Client: The target is phosphoinositide-3-kinase regulatory subunit 4 from Fluviicola, possibly just one domain of it.

Target sequence: MTTHIQTIYTEDKTPFADTVNSWLEGLGFHVLPFQENDELTEKIDAVVIFHDNHNFDKRTAELRDLFEIHQAPIHKIDLSGTMNVALSHLSLFFDRTKCKDVLFIGSEGIKDHPKMDFFKEKWNL

Starting nanobody: QVQLQESGGGLVQPGGSLRLSCAASGTDEPLIRLGWYRQAPGKERELVASINVLDNTKYAESVEGRFTISRDNVKNTLYLQMNSLKPEDTAMYYCRDLKYGSWGQGTQVTVSS

Predicted structure:
């Protein structure tokens, strides 16, 4: 394992979480539900956001803004872009931040995006 | 937990400059999110500037353009360069680890004619 990640959080009770939890656990990560509260918000070291061409639903944009205020680094994965670049940039982001507690977010429609499955198949951390 | 020690405060004339330092110890891990706060007598602590592990910075409107936050990851030290100081900048200045909430003891900055 070349990263410092100890826990990946996904937003509890969302379709995005249902789709990615199995994938992330299959890669060997410890995955826990994120429920917004002051302690857990402060614990999050970094945020990864999956989006399609900068289209964020309201909840995703609210979380982005919240974590910007807390100065957690945010990495956005644009599924409308080049997938080989997206794959390498995520790994570089983890190397640069040395994050331990990471929140993964995606808007409601992202779980069904055709490139989401491709990304999940090709990214190996 | 992380231990923080501020230094570099003092008495300075309006228009002058000071550089504050905050040395971190008690951990081998890189500090991810750090900030400078200040507290004038009779007022609440306020955020002055913050910086994250990727060097993204944020400033209070009252200090933007005059203050610069920076960090040295080798020395595990946070800095605040304060230029064009004004009497309203007079306060006790604290550094804080934003993830764990640790505070330093503070260093006094006094700007007077």
């Amino acid at each position: 394992m070349t990263t410092h990640i100890q826990t990946i959080y996904t937003e509890d009770k969302t379709p995005f979480a249902d789709t990615v939890n199995s994938w992330l656990e299959g890669l060997g990560f410890h995955v826990l539900p994120f429920q917004e509260n002051d302690e857990l918000t402060e614990k999050i070291d970094a945020v990864v956001i999956f989006h399609d061409n900068h289209n964020f639903d309201k909840r995703t944009a609210e979380l982005r803004d919240l974590f910007e205020i807390h100065q957690a680094p945010i990495h956005k994965i644009d599924l409308s872009g080049t997938m080989n670049v997206a794959l390498s940039h995520l790994s570089l982001f983890f190397d640069r931040t040395k994050c331990k507690d990471v929140l993964f977010i995606g808007s409601e429609g992202i779980k069904d995006h055709p490139k989401m499955d491709f990304f999940k198949e090709k990214w190996n951390l | 937990q992380v231990q923080l020690q501020e230094s570099g405060g003092g008495l300075v004339q309006p228009g002058g400059s000071l550089r504050l330092s905050c040395a971190a110890s008690g951990t081998d891990e890189p500090l991810i999110r750090l900030g400078w706060y200040r507290q004038a007598p009779g007022k609440e602590r306020e955020l002055v500037a913050s910086i994250n592990v990727l060097d993204n910075t944020k400033y209070a409107e009252s200090v933007e353009g005059r203050f610069t936050i920076s960090r040295d990851n080798v020395k595990n030290t946070l800095y605040l360069q304060m230029n064009s100081l004004k009497p309203e900048d007079t306060a006790m200045y604290y550094c804080r680890d934003l993830k764990y909430g640790s505070w330093g003891q503070g260093t006094q900055v006094t700007v007077s004619s």

How does the nanobody sit on the target?

Consultant: The structures and binding changes I describe are a model's predictions, not experimental observations. Numbering is sequential along each chain rather than following an antibody scheme.

In the binder's CDR1, Glu29 forms a salt bridge with target Lys100, and Ile32 rests against target Asp45. Binder Arg33 hydrogen-bonds to the target backbone at Glu42, Ile44 and His70, and touches Gln71.

In CDR2, Ser50, Asn52, Asn56 and Lys58 gather around target Gln71. Binder Val53 meets target Thr97, while binder Leu54 lies across target Pro73, Arg96 and Thr97. From CDR3, Lys99 leans on target Lys43 and forms salt bridges with Asp45 and Asp101.

Client: Call the best design so far the parent. What does R33G/N52I do to it?

Consultant: Predicted affinity falls sharply, and the model finds no reliable pose. Glycine removes the side chain that bonds to three target backbone sites, and isoleucine cannot reproduce binder Asn52's hydrogen bonds to target Gln71. Either loss could be responsible.

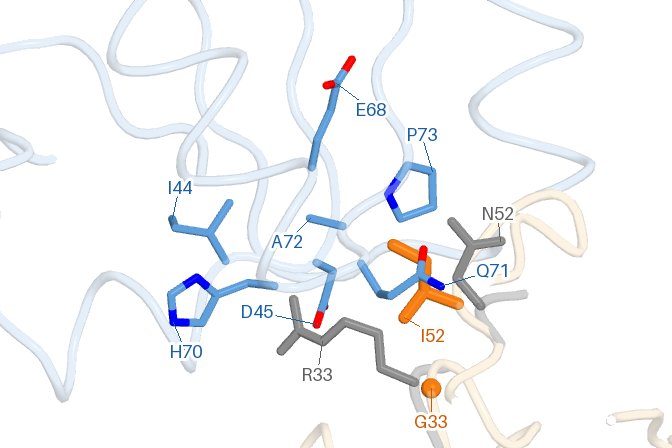
R33G/N52I laid onto the parent's pose, with old side chains gray, new ones orange, and target residues including Ile44, His70 and Gln71 blue. Only one of the repeated predictions is pictured each time, with dashes for its possible hydrogen bonds; a bond that most other predictions lack is treated as absent in the text.

Client: What about I32F/V53F/K99R?

Consultant: There is a large fall in predicted affinity, with no dependable pose. All three side chains grow where the parent already touches target Asp45, Thr97 or Lys43. Crowding is plausible, but no single mutation can be blamed.

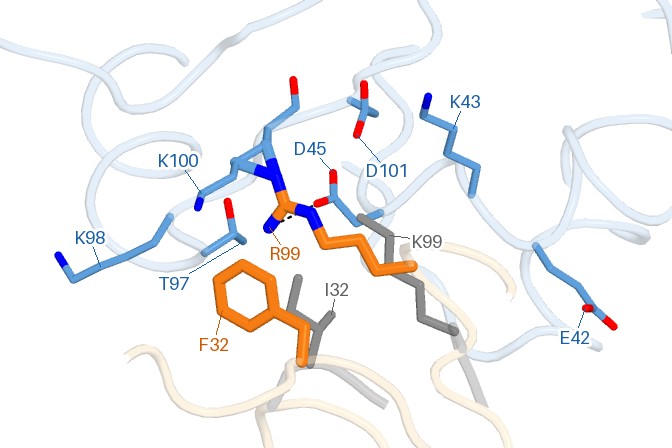
K99R and I32F near target Lys43, Asp45 and Asp101.

Client: How does R33L/L54T/T57L fare?

Consultant: Predicted affinity falls, and the binder's placement is uncertain. Leucine cannot make binder Arg33's hydrogen bonds, and threonine offers less nonpolar surface to target Pro73 than Leu54 does. Binder Thr57 only grazes target Gln71, so I suspect the other two mutations more.

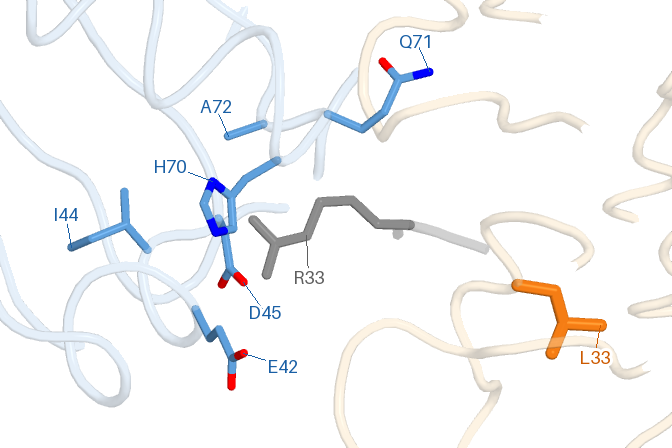
R33L overlaid on the parent's pose beside target Glu42, Ile44 and His70.

Client: And R33Y alone?

Consultant: Predicted affinity falls steeply, leaving no settled pose. This isolates binder Arg33. Its flexible chain ends in a group that can donate hydrogen bonds to several backbone carbonyls at once, which a rigid ring with one hydroxyl probably cannot imitate.

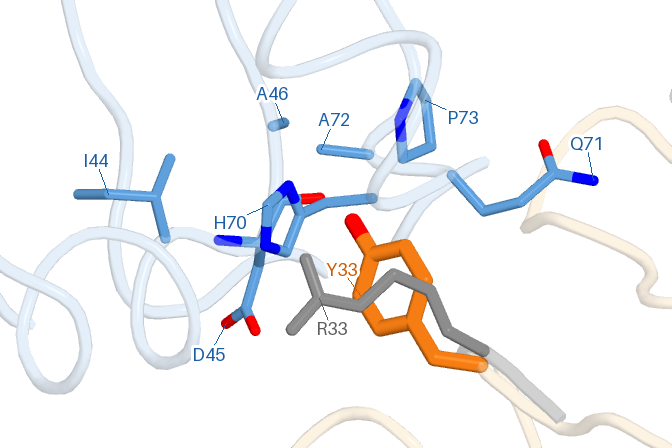
R33Y laid onto the parent's pose near target Ile44, His70 and Gln71.

Client: What happens with P30Y?

Consultant: Predicted affinity rises, and this design becomes the parent. Binder Pro30 has no consistent target contact, whereas Tyr30 lies against target Lys98, whose long hydrocarbon stem suits an aromatic ring.

Binder Ile32 also gains contact with target Pro73 and Cys99, and binder Asn52 with Pro73. Two hydrogen bonds go: Arg33's to target Ile44 and one of Asn52's to target Gln71. The added packing seems to outweigh them.

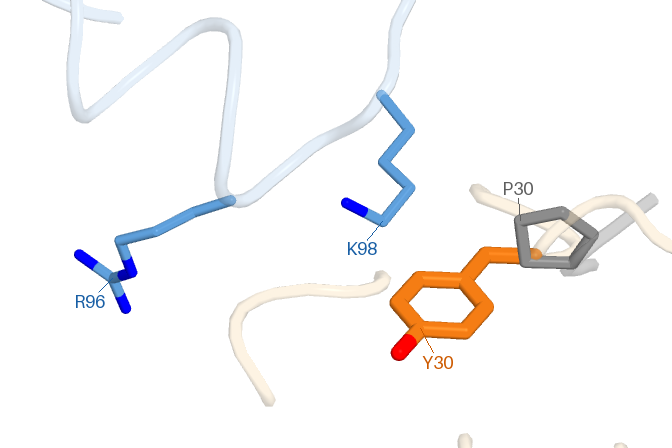
P30Y beside target Arg96 and Lys98.

Client: With Tyr30 in place, what does L54I do?

Consultant: Predicted affinity falls. Binder Ile54 still touches target Pro73 and Arg96 but loses Thr97. Moving the branch closer to the backbone apparently leaves the side chain less able to span this patch.

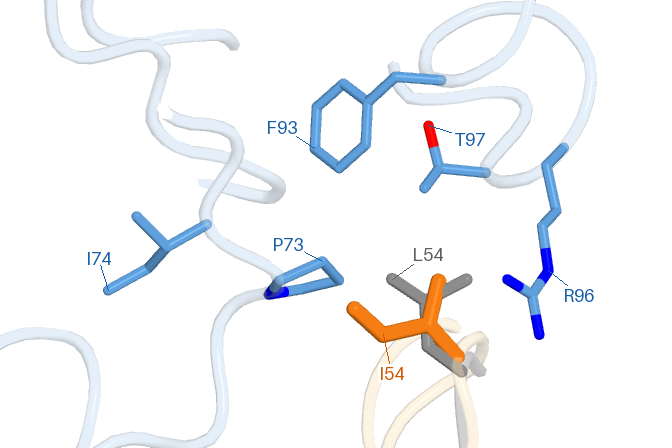
L54I against target Pro73, Arg96 and Thr97.

Client: How about I51Y/V53L?

Consultant: Predicted affinity falls a long way, and no clear pose emerges. In the parent, Ile51 hardly reaches target Gln71, while Val53 sits against target Thr97. Tyrosine might distort the base of CDR2, or leucine might fit poorly at Thr97; the pair cannot distinguish these.

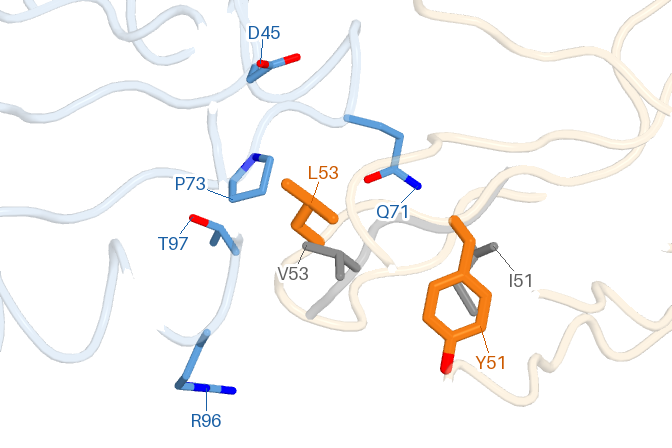
I51Y/V53L overlaid on the parent's pose near target Gln71, Pro73 and Thr97.

Client: What does V53Y give?

Consultant: A sharp fall in predicted affinity, without a trustworthy pose. The compact valine fits against target Thr97, and I infer that an aromatic ring is too bulky there. That agrees with the earlier design containing V53F.

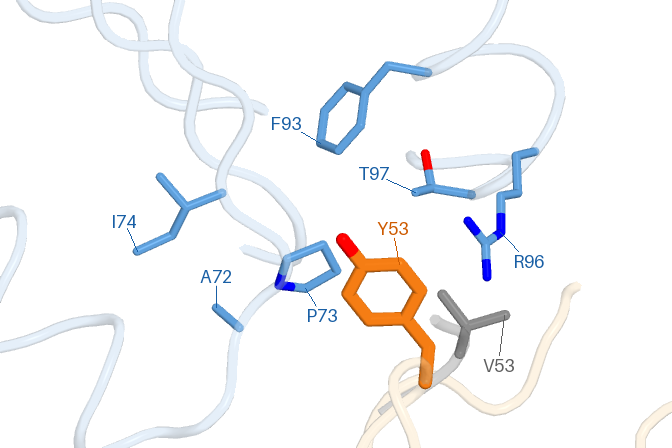
V53Y near target Pro73, Phe93 and Thr97.

Client: And I51V/N56R?

Consultant: Predicted affinity falls heavily, and the binding geometry is unresolved. Binder Asn56 hydrogen-bonds through its backbone to target Gln71. A long, charged arginine may disturb that close approach, although trimming binder Ile51 could also weaken the loop's support.

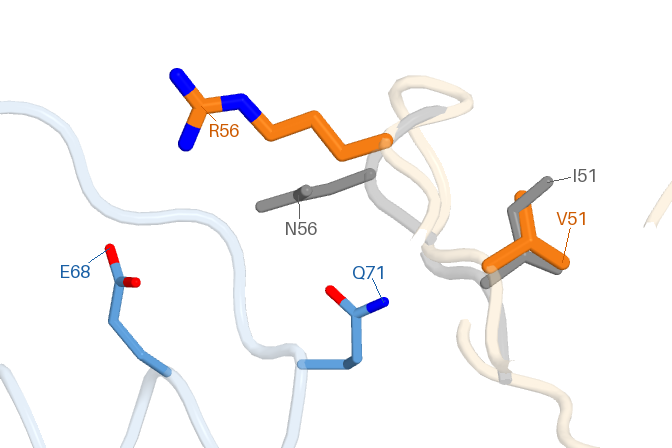
I51V/N56R with target Glu68 and Gln71.

Client: What does K99R do by itself?

Consultant: Predicted affinity falls. Binder Lys99 pairs with both target Asp45 and Asp101 and, in this parent, hydrogen-bonds to the backbone of target Lys43. Arginine keeps only the Asp45 bridge and brings its positive charge near target Lys100. Some packing by binder Glu29 and Ile32 also disappears. Where the charge sits evidently matters, as well as its sign.

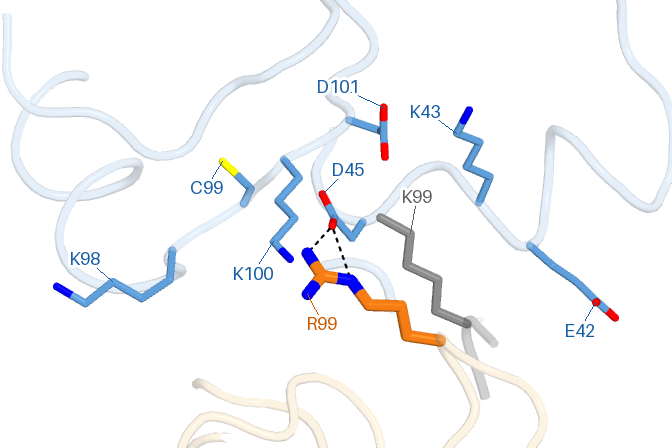
K99R among target Lys43, Asp45, Lys100 and Asp101.

Client: How does L54F compare with the parent?

Consultant: Its predicted affinity falls. Binder Phe54 retains target Pro73, Arg96 and Thr97 and adds Phe93. Binder Tyr30 gains target Thr97, while binder Asn52 loses Pro73. These contacts don't readily explain the result: touching more of the target need not mean fitting better.

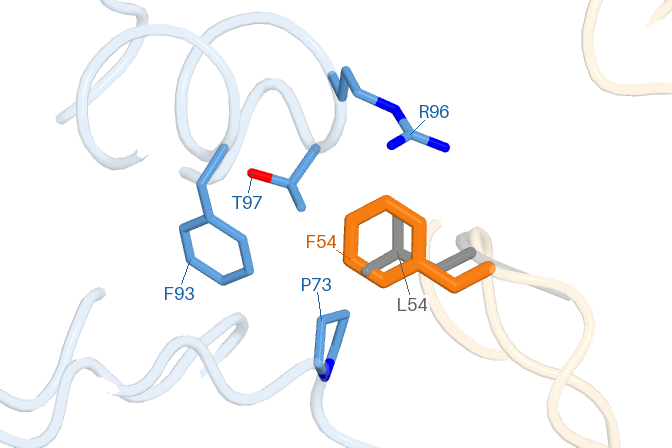
L54F beside target Pro73, Phe93, Arg96 and Thr97.

Client: What about Y30P/L54V?

Consultant: Predicted affinity falls greatly, and the model cannot place the binder reliably. Restoring proline removes the ring that meets target Lys98, and valine probably lacks leucine's reach across target Pro73, Arg96 and Thr97. Both may contribute.

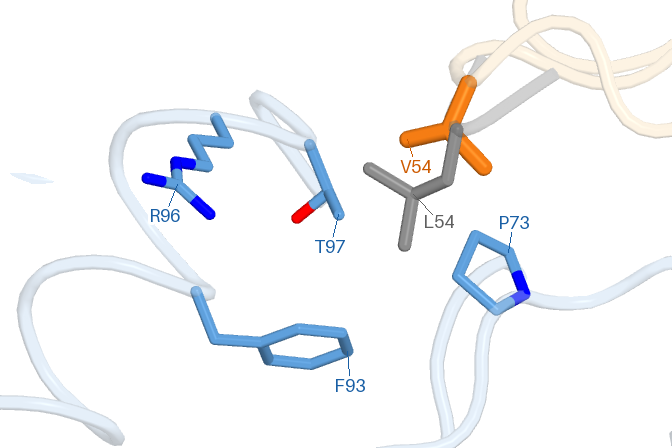
L54V near target Pro73, Arg96 and Thr97.

Client: And R33K/L54F?

Consultant: This brings a steep fall in predicted affinity and no convincing pose. L54F alone costs less, which suggests that R33K adds to the damage. Lysine keeps the charge but lacks arginine's broad array of donors for the target backbone at Glu42 and His70.

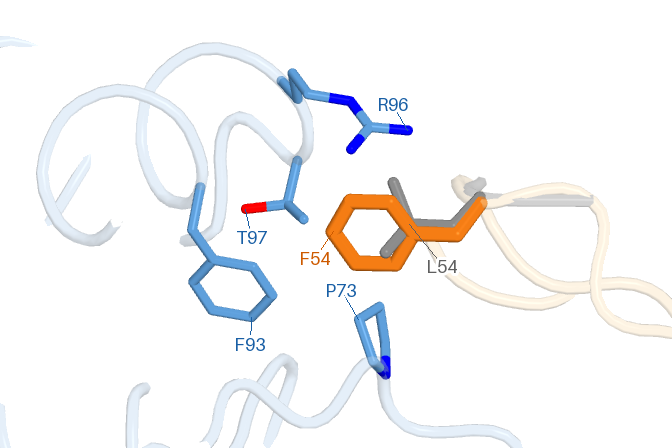
L54F laid onto the parent's pose by target Pro73, Phe93 and Thr97.

Client: What is the effect of N52L?

Consultant: Predicted affinity falls sharply, with the pose left uncertain. Binder Asn52 hydrogen-bonds to the backbone of target Gln71 and nestles against Gln71 and Pro73. Leucine is similar in size but nonpolar, so the amide is probably what matters, consistent with the design containing N52I.

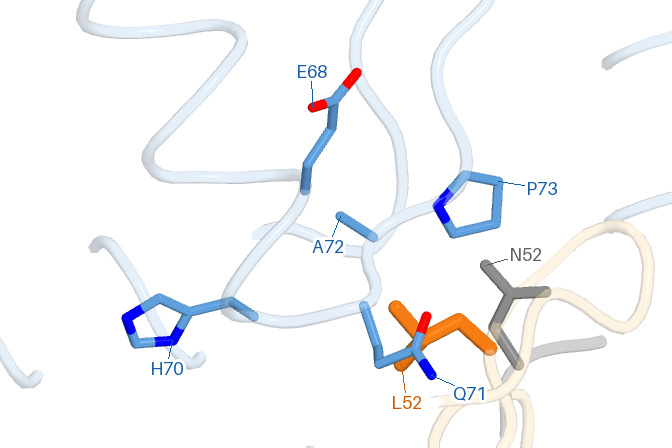
N52L overlaid on the parent's pose near target Gln71 and Pro73.

Client: How does V53I/L98F do?

Consultant: Predicted affinity rises, so both mutations join Tyr30 in the parent. Binder Ile53 keeps the contact with target Thr97 and, like valine, branches at its first side-chain carbon, which may suit the site. Binder Leu98 only brushes target Glu42, and Phe98 brushes Glu42 and His70. Binder Asn52 also regains its second hydrogen bond to target Gln71. These modest differences don't show which mutation helps.

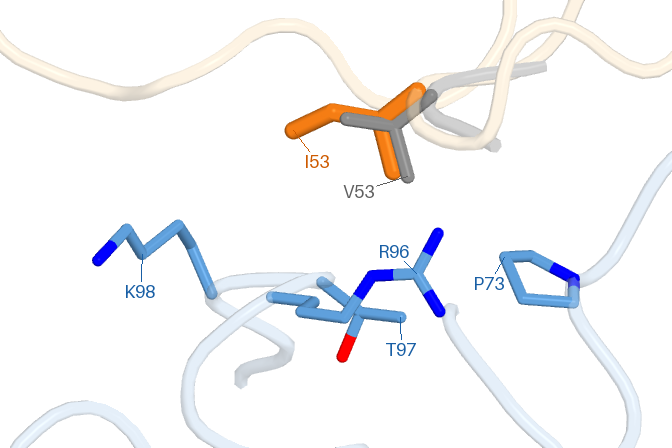
V53I beside target Pro73, Thr97 and Lys98.

Client: From that parent, what does L54Q/K58R do?

Consultant: Predicted affinity falls far, and no stable placement is found. Glutamine puts a polar amide where leucine covers target Pro73, while arginine changes the shape of a side chain resting on target Gln71. The first fits position 54's sensitivity, but neither is isolated.

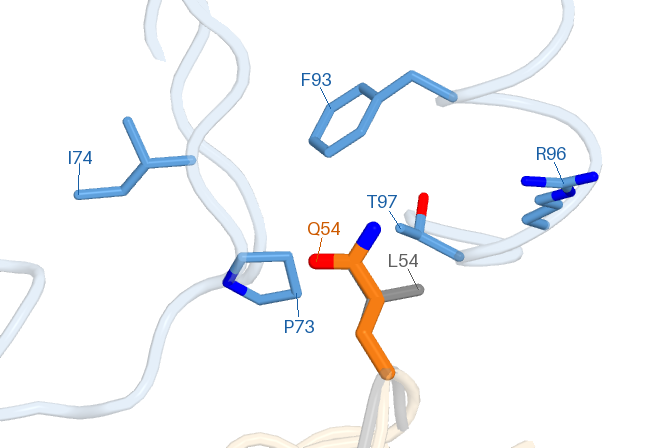
L54Q near target Pro73, Phe93, Arg96 and Thr97.

Client: What about I32R/N56S/T57Q?

Consultant: Predicted affinity rises, and all three mutations are kept. Binder Ile32 touches target Asp45, Pro73 and Cys99; Arg32 instead lies along Asp45 and Lys100 and hydrogen-bonds to the backbone of target Lys98. Binder Ser56 preserves the hydrogen bonds to target Gln71, and position 57 remains peripheral.

Elsewhere, binder Arg33 and Lys99 gain bonds to the target backbone at Ile44 and Lys43 respectively, and binder Ile53 reaches target Lys98. Arginine's reach to a backbone carbonyl is an appealing explanation, but the credit belongs to the combination.

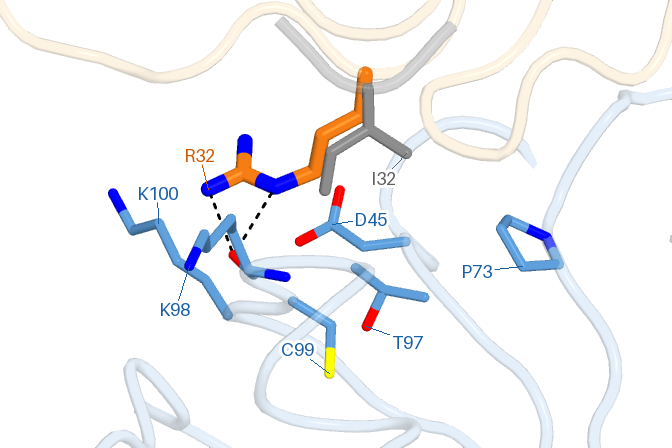
I32R among target Asp45, Lys98 and Lys100.

Client: Which design is best overall?

Consultant: The one carrying P30Y/I32R/V53I/N56S/T57Q/L98F. Its predicted affinity is far above the start's, with moderate confidence in the modelled interface. In that complex, binder Phe98 rests on target Gln71, and the binder's own Arg96 forms a salt bridge with target Glu42.

Its sequence: QVQLQESGGGLVQPGGSLRLSCAASGTDEYLRRLGWYRQAPGKERELVASINILDSQKYAESVEGRFTISRDNVKNTLYLQMNSLKPEDTAMYYCRDFKYGSWGQGTQVTVSS

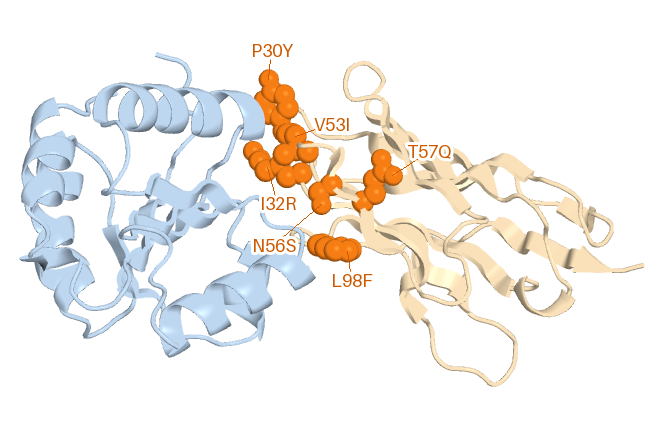
The final complex, with the target pale blue, the binder pale orange and the side chains that differ from the start as orange spheres.

Client: So what does this target want from a binder?

Consultant: The predictions favor well-placed hydrogen bonds to the target's exposed backbone and to its Gln71. On the binder, that means arginine at 33 and asparagine at 52, with small polar residues at 50 and 56. They prefer lysine to arginine at 99, bridging target Asp45 and Asp101. Binder Glu29 pairs with target Lys100, though no mutation tests it.

For packing, they favor binder Tyr30 against target Lys98, valine or isoleucine at 53 against target Thr97, and leucine at 54 across target Pro73, Arg96 and Thr97. Binder Arg32, Ile53, Ser56, Gln57 and Phe98 are supported only in their combinations.

They argue against replacing binder Arg33, making 52 hydrophobic, or putting aromatic rings at 53 or 54. Even conservative swaps deserve caution, since predicted affinity falls with both L54I and K99R.